The binder, a 91-residue minibinder, covered a largely helical face of a PTS EIIA type-2 domain-containing protein from Alkalispirochaeta, along with neighboring strand and loop residues. This surface mixed nonpolar side chains with polar and charged ones. All structures and binding effects described here were inferred by computation, and none was measured.

Target sequence: MMISSFLEVQAIELDFGKRRRQQIVERLVELAAGVDPLENQASLVREILQRDSEVSTAIGDGVAIPHKLTPLVSRPQAAFLQTRKGGHFSSPDGIPVRLFFLLLAPEGAVNEHLRTLSKLARILHDARFREALLDAEEPQEVLEMIRSREG

Starting binder sequence: MSRRRRRRRRRRRRRRRRELAEELIDKLSEFLKRGKSIEDDVLDEMLEEIVDSSDDDDEEEIVELIRRMLPENRRFARRLVRRFRRIFRRR

Structure prediction before any mutation:
């Protein structure tokens, strides 16, 4: 499944001004809920924060992919958030995390979730792609860049 | 390109490829710990991403990484190594 098939412009926020890990996760969940309403957003935020505290979802080079299989969603959901100042996430290389992709999937959708995670991680390991995301000025640009890389 | 520049570029590429392989294998480990069944075509797609980002010299390093990161799933790790080698060597 292509990331661009369930990431929508209204779930994309650029130049987010808050830096605390909880604030970033709260905003990511809020963005996803704006596309497909979610009950118990606070519970989902806690689940994601707990998942991240077990094994950091930061993958280095300023990127984190907070992700969770959860019964709280009925279909795959995504959100993207960029912060130029860097969020307070623990990262394996000490580089401030500035690019955040939330990926959520229903509990039983493990194979498709893993397929999406692996493709996203691959495209985000490209430095030129990360730099383009940091420089994006409009949410639609983000979707177009992702579409071009999924090809 | 000077030898020094080539060494720096090669070292950066190896670090990047190792980080991707580590990230993908860690996600496999996460789902295996939860008792999830992972389909062969998904494994192959993940392994192709790792191979596409790797040098010809990286085969044994990635095999060792798979074995190290999946110590509680040795039968699965052997299966994953076998599939990785097949995909790696086709390129």
């Amino acid at each position: 499944m292509m990331i661009s098939s369930f990431l929508e412009v209204q779930a994309i926020e650029l130049d987010f001004g808050k830096r605390r890990r909880q604030q970033i996760v709260e905003r990511l969940v809020e963005l996803a809920a704006g596309v497909d309403p979610l009950e118990n957003q606070a519970s989902l935020v806690r689940e994601i924060l707990q998942r991240d505290s077990e094994v950091s979802t930061a993958i280095g080079d300023g990127v984190a992919i907070p992700h969770k299989l959860t019964p709280l969603v009925s279909r795959p959901q995504a959100a993207f958030l960029q912060t130029r100042k860097g969020g307070h996430f623990s990262s394996p290389d000490g580089i401030p995390v500035r690019l955040f992709f939330l990926l959520l999937a229903p509990e039983g959708a493990v194979n498709e979730h893993l397929r999406t995670l692996s493709k996203l991680a691959r495209i985000l390991h490209d430095a030129r792609f990360r730099e383009a995301l940091l420089d994006a000025e409009e949410p639609q640009e983000v979707l177009e860049m992702i579409r071009s890389r999924e090809g | 390109m000077s030898r020094r520049r080539r060494r720096r570029r090669r070292r950066r590429r190896r670090r990047r490829r190792r980080e991707l392989a580590e990230e993908l294998i860690d996600k496999l480990s996460e789902f295996l710990k939860r008792g999830k069944s992972i389909e062969d075509d998904v494994l192959d797609e993940m392994l192709e991403e790792i191979v596409d980002s790797s040098d010809d010299d990286d085969e044994e390093e990635i095999v060792e990484l798979i074995r190290r990161m999946l110590p509680e799933n040795r039968r699965f790790a052997r299966r994953l190594v076998r599939r990785f080698r097949r995909i790696f060597r086709r390129r």

The starting design, which served as the initial running best, met the target with its first two helices and the loop between them.

Round 1 tested R15E/K27E/E30K/I38Y. In the binder's first helix, Arg15 only grazed target Asp93, Lys27 lay against target His67 and Leu117, and Glu30 formed a salt bridge with target Arg51. The binder's loop residue Ile38 touched target Leu114. The variant ranked worse, and the model could not place it reliably. Lys30 would have faced a like charge in target Arg51, but the setback could not be assigned to any one substitution.

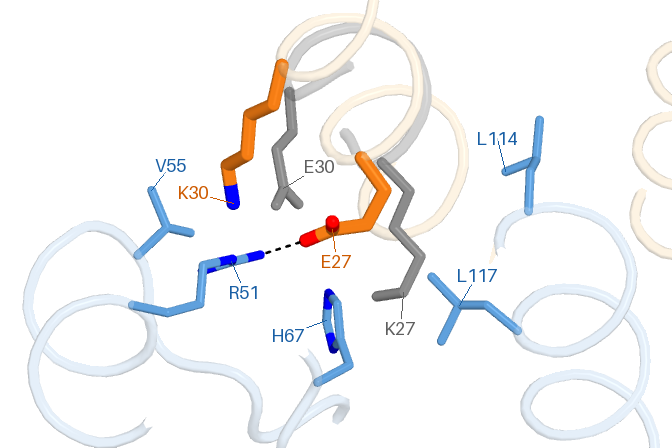
K27E and E30K near target Arg51, His67 and Leu117, with old side chains in gray, new ones in orange and target residues in blue. These views use one predicted model apiece and draw its polar contacts as dashes; the text follows the consensus of the predictions, so the two can differ.

Round 2 combined V42E/E49W in the second helix. Binder Val42 sat against target Asn111, Leu114 and Arg115, while binder Glu49 paired with target Arg122. The design underperformed in silico and had no dependable binding mode. Adding charge at a nonpolar contact and replacing a salt bridge with a bulky ring were both possible causes, which this round could not separate.

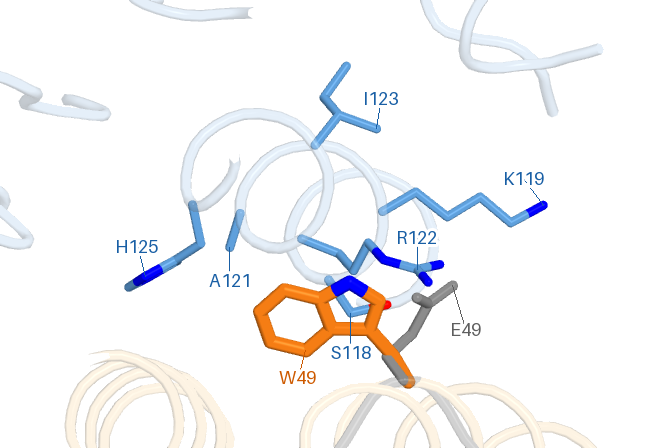
E49W, overlaid on the earlier design's pose, with target Ser118, Lys119, Arg122 and His125.

In round 3, R34L/V42H replaced binder Arg34, which paired with target Glu107 but lay near the like charge of target Lys68, and again binder Val42, beside target Asn111, Leu114 and Arg115. This variant was less likely to bind, by the model, and its placement was uncertain. The histidine ring may have been too large for the site, although the change at position 34 could also have contributed.

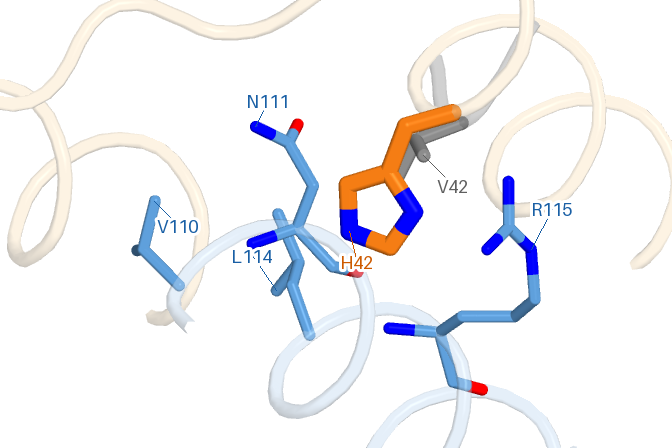
V42H, superimposed on the earlier design's pose, among target Val110, Asn111, Leu114 and Arg115.

Round 4 applied V42E alone to the same binder valine. It came out behind in the prediction, with no well-defined complex. Although target Arg115 offered an opposite charge, a longer, charged side chain probably fitted poorly in the close space beside target Leu114. This substitution was enough to explain round 2, leaving the effect of E49W unknown.

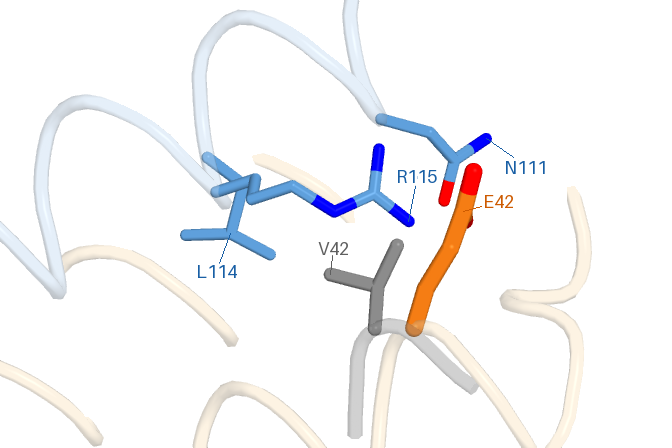
V42E, laid onto the earlier design's pose, beside target Asn111, Leu114 and Arg115.

Round 5 made F31I in the first helix, where binder Phe31 spread across target Leu69, Val110, His113, Leu114 and Leu117. The design ranked about the same and was not adopted. Ile31 reached only target Val110 and Leu114. Elsewhere, binder Asp26 gained a salt bridge to target Arg51, and binder Lys36 lost one to target Glu107. This greasy patch apparently did not require an aromatic ring.

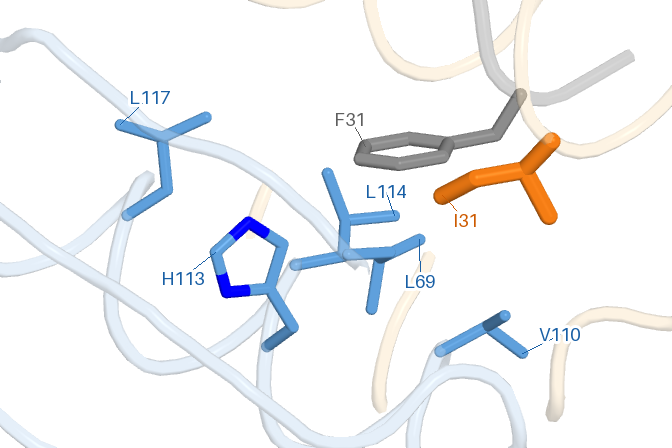
F31I with target Leu69, Val110, His113, Leu114 and Leu117.

Round 6 exchanged the binder's loop residue Ile38, which rested on target Leu114, for its isomer through I38L. The variant was expected to be a weaker binder, and the model did not settle on a pose. The contacts did not explain why so conservative a change mattered, though isoleucine's branching near the backbone may have helped shape the loop.

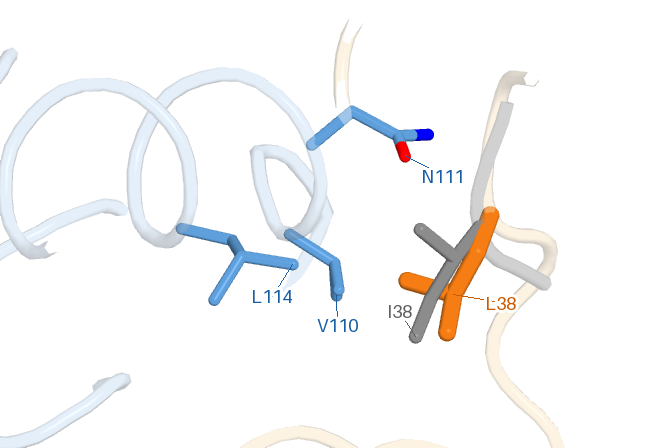
I38L near target Val110, Asn111 and Leu114.

Round 7 returned to binder Phe31, on the patch around target Val110 and Leu114, with F31Q. The design ranked worse and could not be positioned with confidence. Since isoleucine had been tolerated, the likely problem was a polar amide against nonpolar surface, more than the loss of the ring.

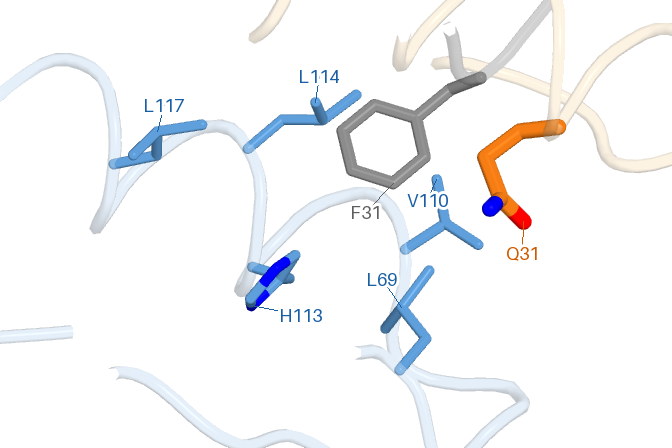
F31Q facing target Leu69, Val110, His113, Leu114 and Leu117.

Round 8 introduced L20N in the first helix, where binder Leu20 contacted target Ala121, Arg122 and His125. The result underperformed in silico, without a reliable interface to inspect. Asparagine is shorter, more polar and less suited to a helix than leucine, so it probably covered this stretch of the target less well.

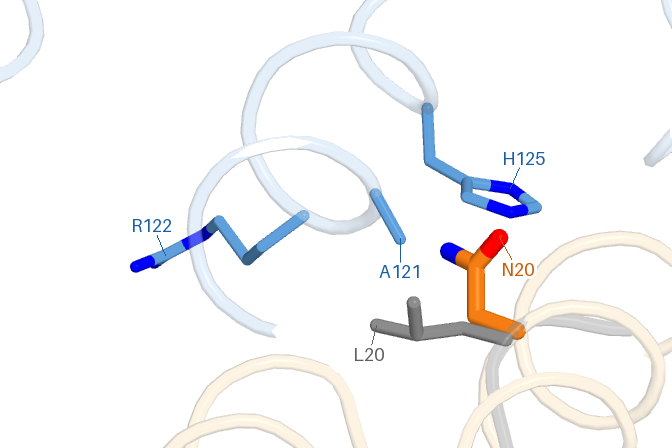
L20N, overlaid on the earlier design's pose, with target Ala121, Arg122 and His125.

In round 9, E49N removed the charge of binder Glu49, the salt-bridge partner of target Arg122. The variant came out ahead in the prediction and became the running best. Asn49 lay against target Ser118 and Arg122 and hydrogen-bonded to both. In the first helix, binder Glu23 took over the pairing with target Arg51 from binder Glu30 and gained a hydrogen bond to target His67. A short amide, able to both donate and accept hydrogen bonds, may have fitted this polar spot more closely than the longer acid.

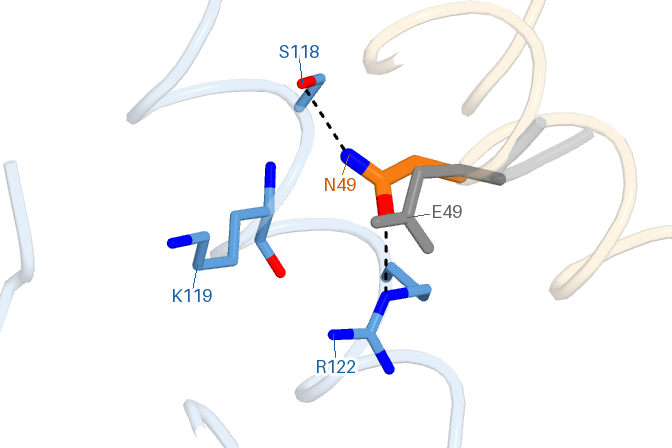
E49N beside target Ser118, Lys119 and Arg122.

Round 10 made E23F, replacing the binder glutamate that now bonded to target Arg51 and His67. The design outperformed the running best in silico by a wide margin and took its place. Phe23 settled against target Ile59, His67 and Ala121, while binder Glu30 regained its salt bridge to target Arg51. The ring probably filled a largely nonpolar hollow that a carboxylate had suited poorly, and the target arginine still had a partner.

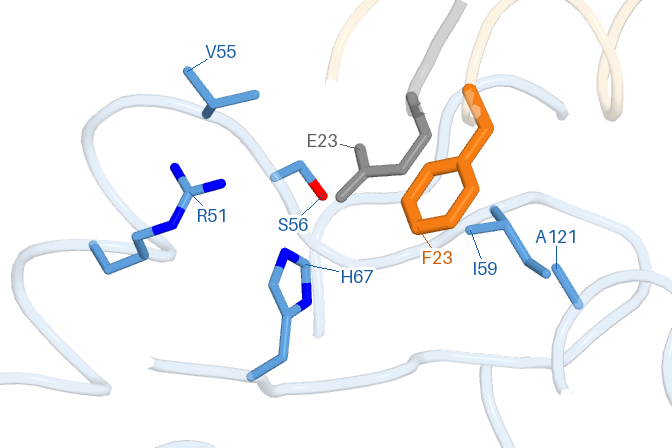
E23F among target Arg51, Val55, Ile59, His67 and Ala121.

Round 11 tested S37T in the binder's loop, where Ser37 made a backbone hydrogen bond to target Asn111. The ranking was essentially unchanged, and Ser37 was retained. Thr37 made the same bond, which probably depended little on the side chain because it came from the main chain.

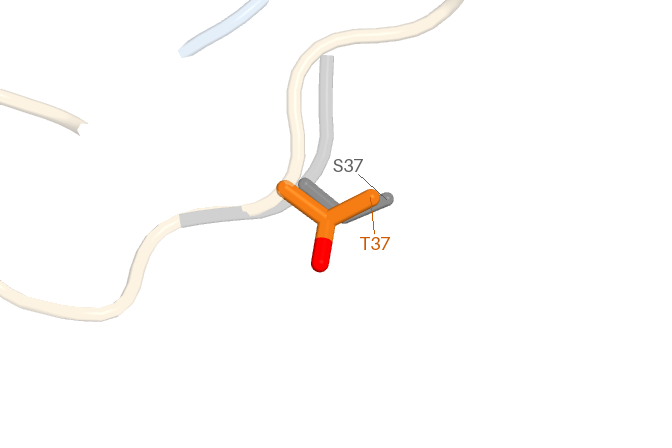
S37T, with no target residue close enough to be drawn.

Round 12 paired L24Y/V42T. Binder Leu24, in the first helix, touched target Ser118, and binder Val42 still lay against target Asn111, Leu114 and Arg115. The variant came out level in the prediction, and neither substitution was kept. Tyr24 hydrogen-bonded to the backbone of target Ser118. Thr42 preserved valine's contacts and added hydrogen bonds to target Asn111 and Arg115, but binder Phe23 lost touch with target His67. Threonine's valine-like size may explain why it was accommodated, while the new bonds may only have offset lost packing.

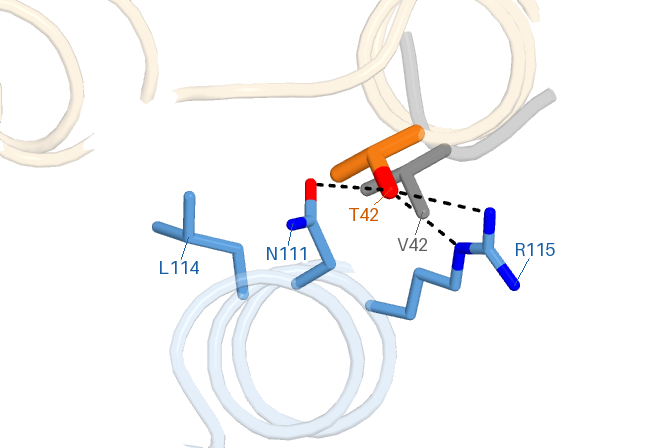
V42T with target Asn111, Leu114 and Arg115.

In round 13, L24H alone altered the binder leucine next to target Ser118. The design was less likely to bind, by the model. His24 kept that contact and added a hydrogen bond, but binder Val42 lost its packing against target Leu114 and Arg115. Histidine, more polar than leucine or tyrosine, may have disturbed how the two helices sat on the target.

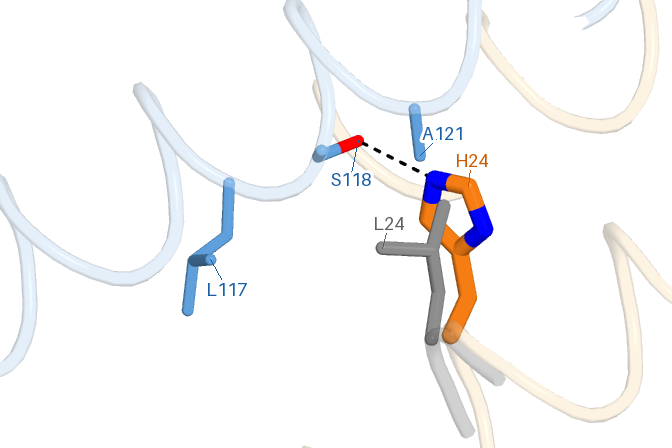
L24H near target Leu117, Ser118 and Ala121.

Round 14 combined L20M/S53V. Binder Leu20 now touched target Ala121 and His125, and binder Ser53, in the second helix, also met target His125. The variant ranked better and became the running best. Met20 extended the contact to target Arg122 and Val53 stayed on target His125, although binder Phe23 no longer touched target Ala121. A flexible methionine and a more hydrophobic valine plausibly covered this edge more fully, but their contributions were not separated.

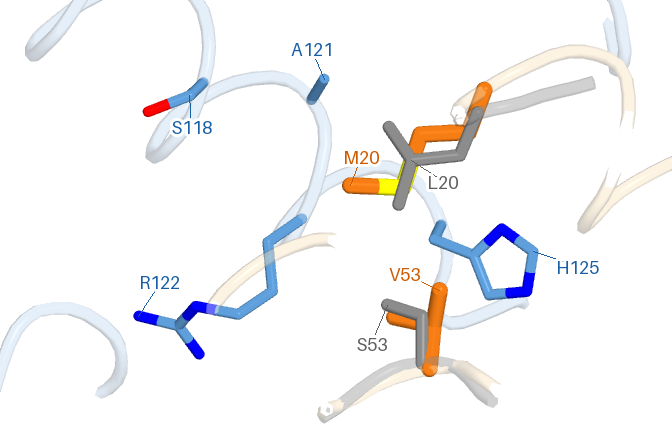
L20M and S53V with target Ser118, Ala121, Arg122 and His125.

Round 15 tested E19R/F31L/R34Q/V42A. Binder Glu19, in the first helix, lay near the like charge of target Asp93. Binder Phe31 touched target Leu69 and Val110, binder Arg34 paired with target Glu107, and binder Val42 met target Asn111, Leu114 and Arg115. The design was expected to be a stronger binder, and all four substitutions were carried forward.

Arg19 formed salt bridges with target Asp61 and Asp93, hydrogen-bonded to the backbone of target Ile59 and lay against target Pro92. The other positions gave up contacts: Leu31 kept only target Val110, Gln34 had no consistent partner, and Ala42 retained target Asn111 and Arg115. Turning repulsion into attraction at the target's acidic loops was a plausible source of the gain, but no variant isolated it.

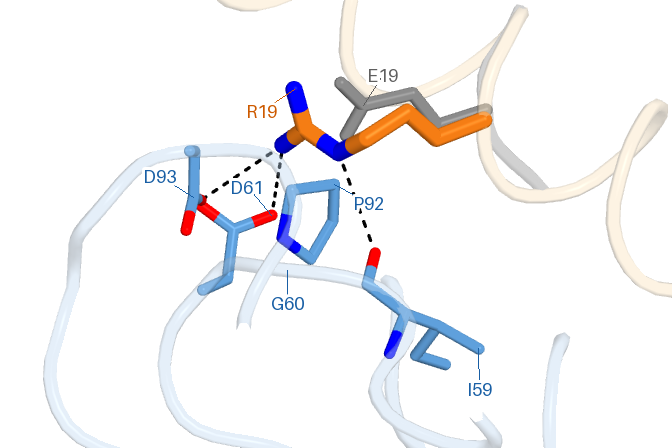
E19R with target Ile59, Asp61, Pro92 and Asp93.

Round 16 made V53I, enlarging the binder residue that rested on target His125. The variant was about as likely to bind, by the model, so Val53 stayed. Ile53 kept the contact, while binder Met20 lost its own with target His125 and binder Leu24 gained one with target Leu117. The extra carbon seemed to rearrange the packing without improving it.

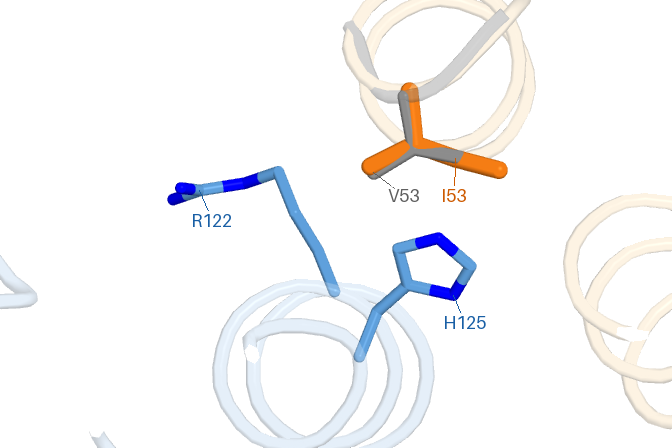
V53I beside target Arg122 and His125.

Round 17 applied R19L/M20F/V53G/E72R. Binder Arg19 engaged target Asp61, Asp93 and the Ile59 backbone, and binder Met20 covered target Ala121, Arg122 and His125. Binder Val53 touched target His125, whereas binder Glu72, in a loop, had no lasting target contact. The design came out behind in the prediction and was set aside.

Leu19 touched only target Pro92, Phe20 kept methionine's partners, Gly53 made a backbone hydrogen bond to target His125, and Arg72 stayed clear of the interface. Binder Arg16 and Arg17 also lost contact with target His125. The missing salt bridges and thinner packing around that histidine were likely causes, though no single substitution could be blamed.

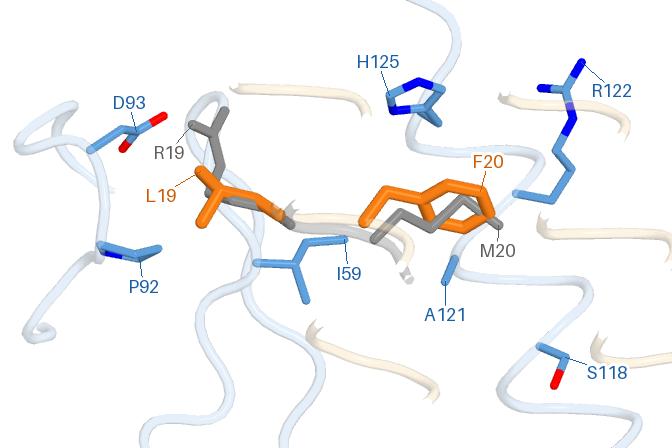
R19L and M20F with target Ile59, Pro92, Asp93, Ala121, Arg122 and His125.

The best design overall was that of round 15, carrying E19R/L20M/E23F/F31L/R34Q/V42A/E49N/S53V. It ranked far better than the starting design, and its interface was predicted with confidence.

Final binder sequence: MSRRRRRRRRRRRRRRRRRMAEFLIDKLSELLKQGKSIEDDALDEMLENIVDVSDDDDEEEIVELIRRMLPENRRFARRLVRRFRRIFRRR

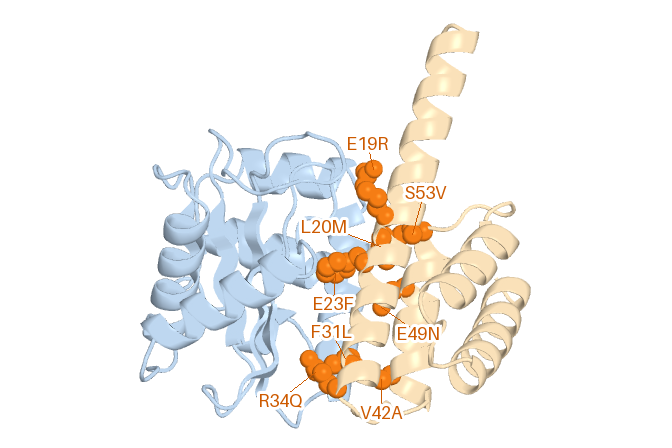
The whole final complex, with the target in pale blue, the binder in pale orange and side chains that differ from the start as orange spheres.

Taken together, the predictions favored a nonpolar center bordered by matched polar and charged groups. The clearest single gains came from phenylalanine at binder position 23, against target Ile59, Ile65, His67 and Leu117, and asparagine at 49, hydrogen-bonded to target Ser118 and Arg122. Around these, the model preferred hydrophobic side chains at binder positions 20 and 31, facing target Ala121 and Val110 respectively, and a small, uncharged one at 42. Arginine at 19, opposite target Asp61 and Asp93, and valine at 53, on target His125, were supported only in combination with other substitutions. The best design also retained salt bridges from binder Glu30 to target Arg51, binder Lys36 to target Glu107, and binder Glu39 and Glu45 to target Arg115.

The predictions argued against polar amides at binder positions 20 and 31, glutamate at 23 or 42, histidine at 24, and even a conservative replacement of binder Ile38. They did not reward added hydrogen bonds where packing was lost in exchange.